The starting design is a 66-residue helical minibinder that lies against part of a bacterial serine/threonine protein kinase.

Starting design: PYSPKEFAKIFREIKKLSSDDAEEKLYELIEEVARLNPDKRDIILKLLDEADDNIIYTIARIKLLQ

Target: MIGQTISHYKILGQLGEGGMGVVYKAEDTLLKRIVALKFLPPALTSDAEAKQRFVHEAQAASALDHSNICAIHEIGHTDDGQTFIVMACYEGETLKSRIEDRRLRIEDGIEIAIQIAEGLARAHEAGIVHRDIKPANIFITTHNEVKILDFGLAKLTGQTILTKTGSTCSPGEGRLRATPSKHWSTRS

Computed backbone of the complex, before any changes:
């Protein structure tokens, strides 16, 4: 795909591959900007249900305009009918990468958590629940902005806004670590 | 359980603390979340044990915000 032009997007390189799809870096030749293109995995390209979920998730996420949510620009189609998602391309690294390299200080982690919570609060206000928050889906830009990637398994909650908390489903109080002498408070 | 908006508020208050006090408060928050979400309790305990005693890595691995 590198060097190919799909619609008005020129493919520059591959950014990643996984069970959620293949992501390419591309130039939008009309707007003269760098974008990311996401495609379904090859095994799922003929799966109509997977394609419908892919499109629906992009449509849901595109309704969200927030600095902590990865921007969705459009949904496109190749000449052979494959669907792809056009999204913002950010410079930086995933939270997963930062954790694996042990480059996450407590102050940075708190700031990241604040931004994740703010992005998710906006999604919840729109009736969208991101059901797959994990470090691989959290991107940290070179300007220290968190971008929640890939509402891949996000669902609209039946068009009904939940007004009651889930506190009634808690079975009561339990203590996980009652002893403050445990060693994890002494680690740096 | 806490909503994302409530978590944002809690984390902003924790941010005002020294690193030592912030770590203690994060530990208390994780214990409270585990108490309020018994279906996630075993996962939370496993992540705390695997975090090499760095509480912030535990928070990053837990879906506390969902």
């Amino acid at each position: 795909m590198i060097g190919q032009t799909i619609s008005h997007y020129k493919i520059l390189g591959q950014l990643g591959e996984g069970g959620m799809g293949v992501v390419y870096k591309a130039e939008d030749t009309l707007l003269k900007r760098i974008v990311a293109l996401k495609f379904l995995p090859p095994a799922l390209t003929s799966d109509a249900e997977a394609k419908q979920r892919f499109v629906h998730e992009a449509q849901a996420a595109s309704a969200l305009d927030h600095s902590n949510i990865c921007a969705i620009h459009e949904i496109g189609h190749t000449d052979d009918g494959q669907t792809f998602i056009v999204m913002a391309c950010y410079e930086g690294e995933t939270l997963k990468s930062r954790i694996e390299d042990r480059r996450l200080r407590i102050e940075d982690g708190i700031e990241i958590a604040i931004q994740i919570a703010e992005g998710l609060a906006r999604a919840h206000e729109a009736g969208i629940v991101h059901r797959d928050i994990k470090p691989a889906n959290i991107f940290i830009t070179t300007h220290n902005e968190v971008k929640i990637l890939d509402f891949g398994l996000a669902k609209l909650t039946g068009q009904t806004i939940l007004t009651k908390t889930g506190s009634t489903c808690s079975p009561g109080e339990g203590r996980l670590r009652a002893t403050p002498s445990k060693h994890w408070s002494t680690r740096s | 359980p806490y909503s994302p908006k409530e978590f944002a508020k809690i984390f902003r208050e924790i941010k005002k603390l020294s690193s030592d006090d912030a770590e203690e408060k994060l530990y208390e928050l994780i214990e409270e979340v585990a108490r309020l979400n018994p279906d996630k309790r075993d996962i939370i305990l496993k992540l705390l044990d695997e975090a090499d005693d760095n509480i912030i890595y535990t928070i990053a691995r837990i879906k506390l915000l969902q």

The binder's first helix follows a target helix, setting Phe11 against target Ala113 and Ile114, while Arg12 and Lys15 form salt bridges with target Glu118 and Glu111. Its second helix covers target Ile106 and Ile110, and its fourth reaches target Ile99, Gly109 and Ile133.

Every structure and binding effect here comes from computation, not experiment. Each step makes swaps in the parent sequence, meaning the best binder so far.

## Step 1

Q: Alanine 8 goes to tyrosine and proline 38 to phenylalanine. Ala8 grazes target Ile114, Ala117 and Glu118; Pro38, in a loop, has no lasting contact. Is the variant predicted to outperform the parent sequence?

A: No, it underperforms badly in the prediction, with no reliable placement. Tyrosine may be too bulky beside the target helix, though losing the loop proline could also matter.

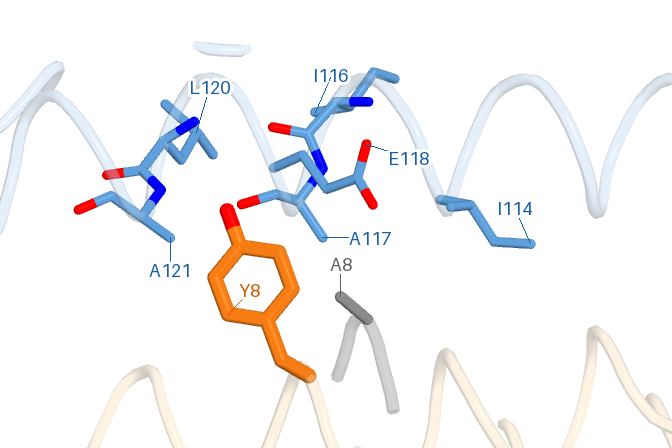
Alanine 8 to tyrosine, overlaid near target Ile114, Ala117 and Glu118, with the old side chain gray, the new orange and the target blue. Here and below, any dashes link polar atoms that lie close in one sampled model; the text goes by what most predictions agree on, which may be fewer bonds.

## Step 2

Q: Phenylalanine 11 goes to leucine and aspartate 53 to glutamate. Phe11 rests on target Ala113 and Ile114; loop residue Asp53 has no regular partner. Does this weaken predicted binding?

A: Yes, it does. Leu11 keeps both neighbours, but the binder shifts and its Ile56 leaves target Gly109. Leucine may fill this nonpolar patch less well than the ring.

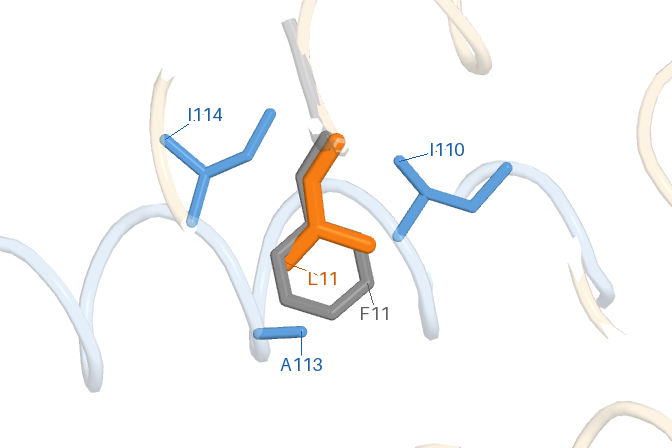
Phenylalanine 11 to leucine, beside target Ile110, Ala113 and Ile114.

## Step 3

Q: Alanine 8 goes to phenylalanine and leucine 26 to tyrosine. Ala8 skims the target helix, and second-helix Leu26 covers target Ile106 and Ile110. Where does modelled binding stand relative to the parent sequence?

A: Far behind, with no dependable arrangement. Both aromatic rings tried at position 8 accompany large losses, which suggests crowding, although neither is tested alone.

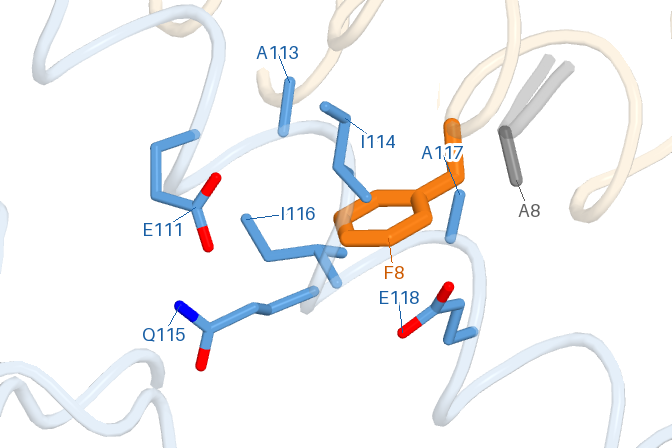
Alanine 8 to phenylalanine, overlaid near target Ile114, Ala117 and Glu118.

## Step 4

Q: Serine 19 and aspartate 49 both go to leucine. Second-helix Ser19 hydrogen-bonds to target Glu107; third-helix Asp49 brushes target Trp184. Is predicted binding impaired?

A: Yes, severely, and the binder's position becomes uncertain. Leucine's side chain cannot replace serine's hydrogen bond, which may account for part of the loss.

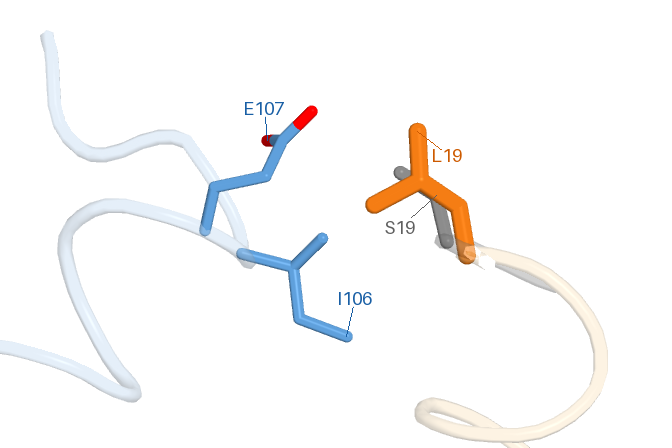
Serine 19 to leucine, beside target Ile106 and Glu107.

## Step 5

Q: Alanine 22 goes to leucine and leucine 45 to isoleucine. Second-helix Ala22 lightly meets target Ile106 and Ile110; third-helix Leu45 has no lasting contact. What does this do to computed binding?

A: It greatly impairs it, leaving no trustworthy model of the complex. Leucine may overfill the space at 22, or the β-branched isoleucine may disturb its helix.

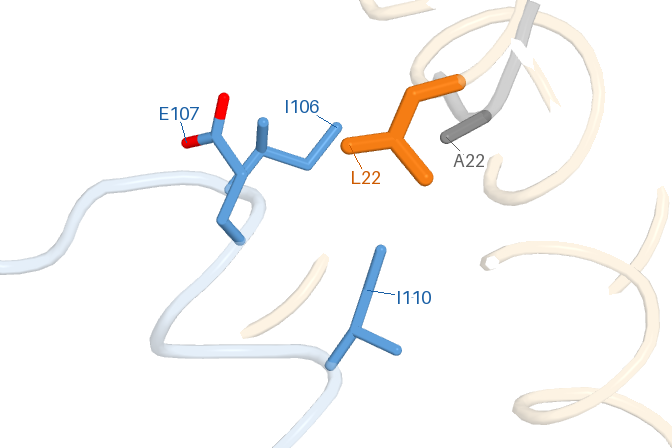
Alanine 22 to leucine, overlaid near target Ile106, Glu107 and Ile110.

## Step 6

Q: Lysine 5 goes to arginine and threonine 58 to valine. First-helix Lys5 just reaches target Ala121; fourth-helix Thr58 has no regular partner. Is the variant predicted to outperform the parent sequence?

A: Yes, it is, and both swaps carry forward. The binder shifts, and Arg5 forms salt bridges with target Glu118 and Glu125. Arginine's long reach and broad charged tip probably suit these acids, though Val58 could contribute indirectly.

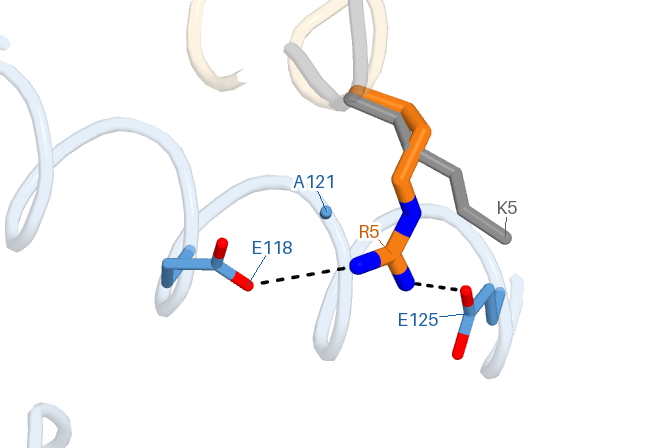
Lysine 5 to arginine, beside target Glu118, Ala121 and Glu125.

## Step 7

Q: Proline 4 goes to alanine and isoleucine 55 to glycine. First-helix Pro4 sits against target Leu120, Ala121 and His124; fourth-helix Ile55 grazes target Ile106. Does this weaken modelled binding?

A: Yes, it does. Ala4 misses His124, and Gly55 holds no contact. Binder Leu65 also leaves target Ile116, and Gln66 loses a hydrogen bond to the target's His130 backbone. Smaller side chains cover less surface, and glycine may loosen the helix.

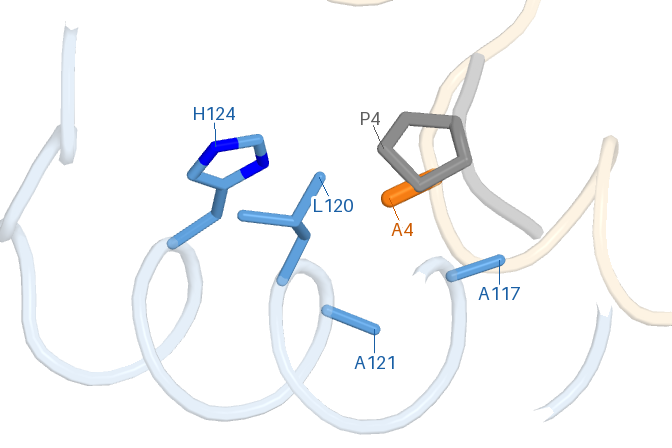
Proline 4 to alanine, beside target Leu120, Ala121 and His124.

## Step 8

Q: Phenylalanine 11 goes to glycine and tyrosine 57 to tryptophan. Phe11 covers target Ala113 and Ile114; fourth-helix Tyr57 leans on target Ile99. Where does predicted binding stand against the parent sequence?

A: Far behind, without a credible placement. Stripping away the ring plausibly costs more than the leucine of step 2, but the larger tryptophan may share responsibility.

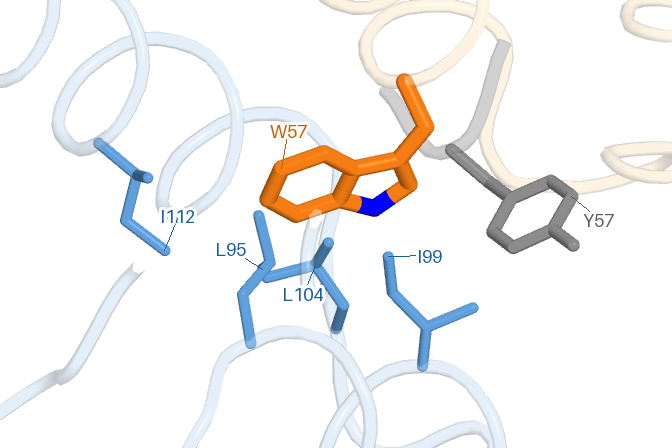
Tyrosine 57 to tryptophan, overlaid near target Leu95, Ile99 and Leu104.

## Step 9

Q: Aspartate 21 goes to glutamate and lysine 63 to isoleucine. Second-helix Asp21 has no lasting contact; fourth-helix Lys63 now only brushes target Arg131 and Ile133. Is computed binding impaired?

A: Not at all; it is enhanced, and both swaps join the parent sequence. Ile63 settles on target Ala113 and binder Leu64 gains target Ile133, although the Leu65 and Gln66 contacts disappear. Glu21 finds no partner, so nonpolar packing by the fourth helix seems the likelier cause.

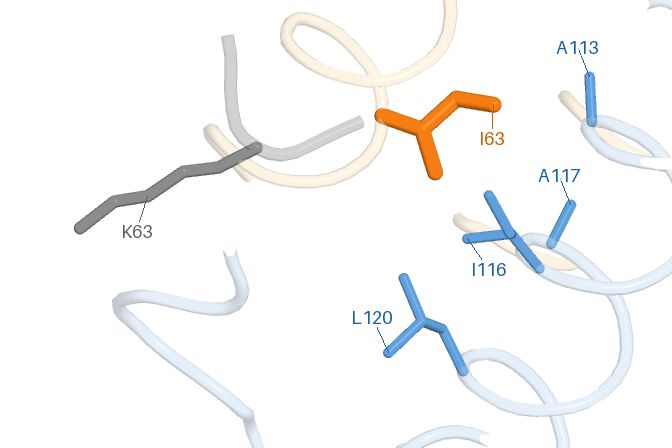
Lysine 63 to isoleucine, overlaid near target Ala113, Ile116 and Leu120.

## Step 10

Q: Arginine 5 goes to lysine and arginine 12 to glutamine. Arg5 meets target Ala121 and pairs with Glu125; Arg12 meets target Ile114 and pairs with Glu118. Explain what this does to predicted binding.

A: It impairs it. Both salt bridges vanish, Lys5 scarcely reaches Ala121, and Gln12 keeps only Ile114. Binder Lys15 also leaves target Ile110. Charge pairing along this helix appears valuable.

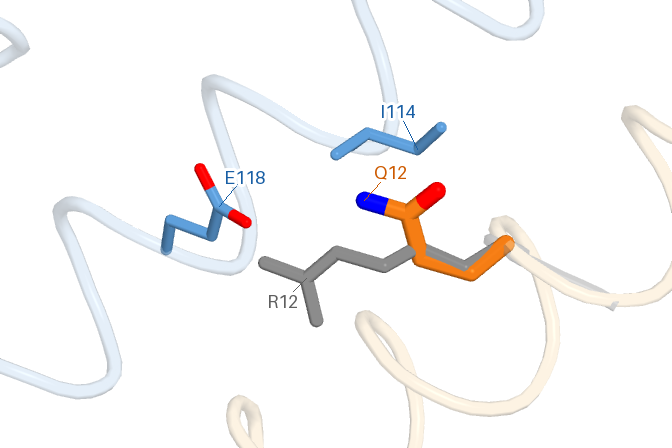
Arginine 12 to glutamine, beside target Ile114 and Glu118.

## Step 11

Q: Aspartate 53 goes to asparagine and alanine 60 to histidine. Asp53 has no regular partner; fourth-helix Ala60 skims target Leu95 and Ile116. Is the variant expected to outperform the parent sequence?

A: Yes, it is, and both swaps are kept. His60 nestles among target Leu95, Gly109, Ile112 and Ala113 and hydrogen-bonds to the Gly109 backbone. Binder Ala8 gains target Glu118, Leu26 loses target Ile106, and Asn53 stays unengaged. Histidine probably fills space that alanine leaves open while satisfying a polar backbone group.

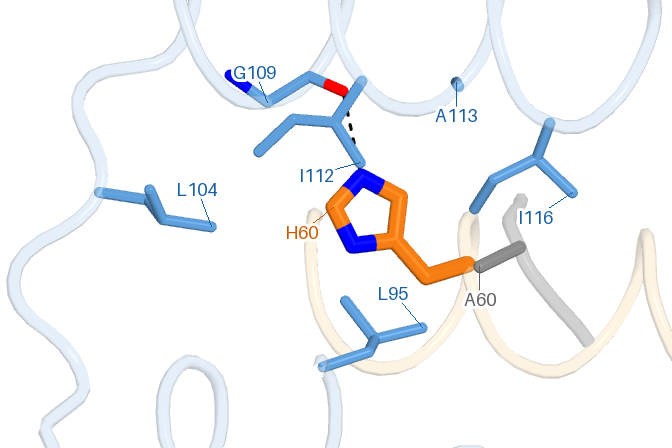
Alanine 60 to histidine, beside target Leu95, Gly109, Ile112 and Ala113.

## Step 12

Q: Histidine 60 goes to alanine and isoleucine 63 to lysine. His60 occupies the site around target Gly109, and Ile63 touches target Ala113. Does this weaken predicted binding?

A: Yes, greatly. The binder moves, with Ala60 meeting target Pro135 and Lys63 lying along target Arg131 to Ile133, hydrogen-bonded to the Arg131 backbone. Binder Ile56 and Leu64 lose contacts, and gains elsewhere do not compensate. Since Glu21 and Asn53 remain, this isolates the importance of His60 and Ile63 as a pair.

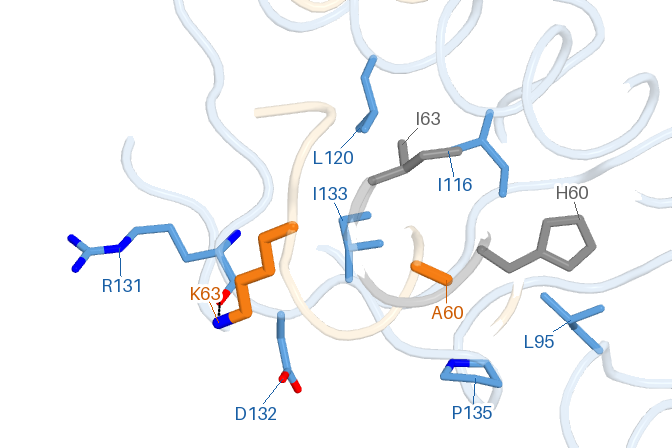
Histidine 60 to alanine and isoleucine 63 to lysine, with target Leu95, Arg131, Ile133 and Pro135.

## Step 13

Q: Leucine 26 goes to asparagine and isoleucine 63 to glutamate. The old residues rest on target Ile110 and Ala113, respectively. Where does computed binding stand relative to the parent sequence?

A: Far behind. In a shifted complex, Asn26 only grazes target Ile106, Glu63 turns to target Ile133, and binder His60 loses target Leu95. Polar side chains probably suit these nonpolar sites poorly.

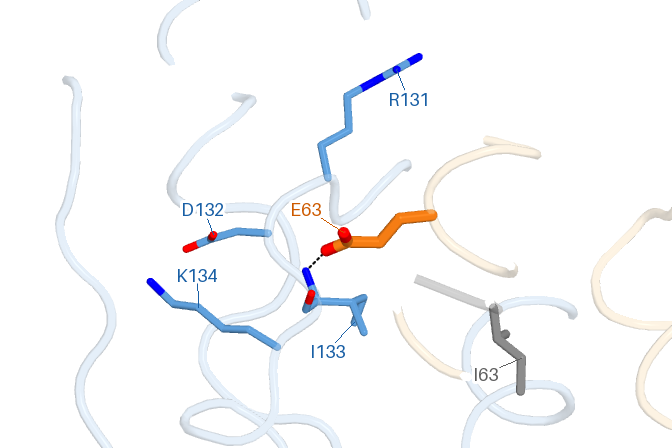
Isoleucine 63 to glutamate, overlaid near target Arg131, Asp132 and Ile133.

## Step 14

Q: Isoleucines 56 and 62, in the fourth helix, both go to valine. Ile56 touches target Leu104, Ile106 and Gly109; Ile62 has no lasting contact. Is modelled binding impaired?

A: No, it is roughly preserved, and the parent sequence stays. Val56 keeps the same neighbours, and binder Leu26 regains target Ile106. A slightly shorter branched side chain apparently suffices.

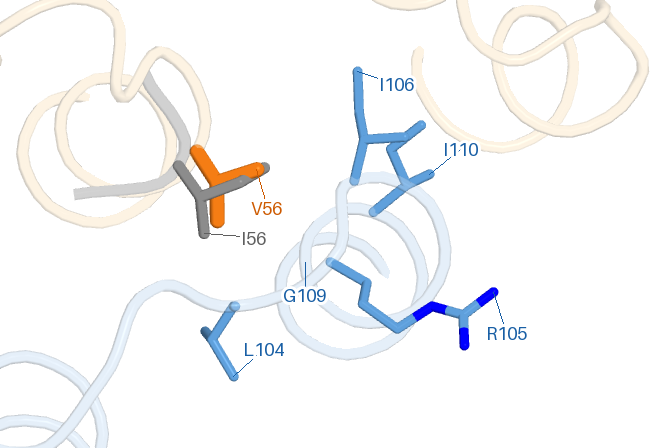
Isoleucine 56 to valine, beside target Leu104, Ile106 and Gly109.

## Step 15

Q: Isoleucine 63 goes to valine and leucine 64 to arginine. Ile63 meets target Ala113, while Leu64 lies against target Ile133, Pro135 and Ile138. Explain what this does to predicted binding.

A: It impairs it. Val63 merely brushes target Leu120, and Arg64 hardly reaches Ile133. The binder shifts, and His60 loses its hydrogen bond. Shortening one nonpolar side chain and charging the other likely unseats the fourth helix.

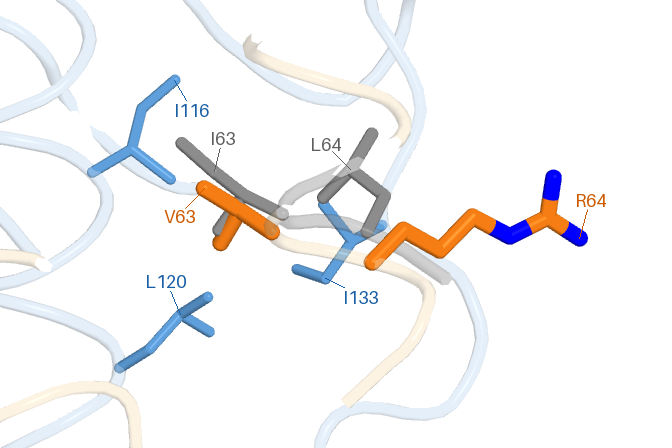
Isoleucine 63 to valine and leucine 64 to arginine, overlaid near target Ile116, Leu120 and Ile133.

## The resulting design

The best design comes from step 11 and is predicted to bind far better than the start. It carries Arg5 and Val58, Glu21 and Ile63, and Asn53 and His60.

Final design: PYSPREFAKIFREIKKLSSDEAEEKLYELIEEVARLNPDKRDIILKLLDEADNNIIYVIHRIILLQ

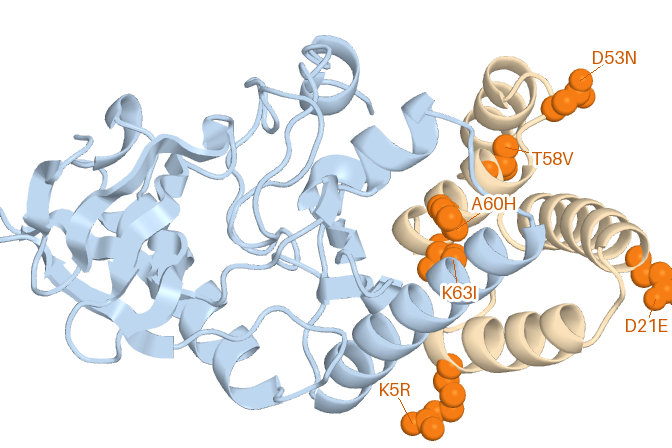
The whole final complex, target pale blue and binder pale orange, with side chains changed from the start as orange spheres.

On the binder's first helix, the predictions favor arginines at 5 and 12 facing target Glu125 and Glu118, with Pro4 and Phe11 supplying nonpolar contact. On the second, they favor keeping Ser19's hydrogen bond and a nonpolar Leu26. On the fourth, they favor histidine at 60 against the target's Gly109 backbone, flanked by isoleucine or valine at 56, isoleucine at 63 and leucine at 64.

Because the swaps come in pairs, each single-position lesson is an inference. With that limit, the predictions argue against bulk at 8 and 22, smaller side chains at 4 and 11, and polar or charged ones at 26, 63 and 64.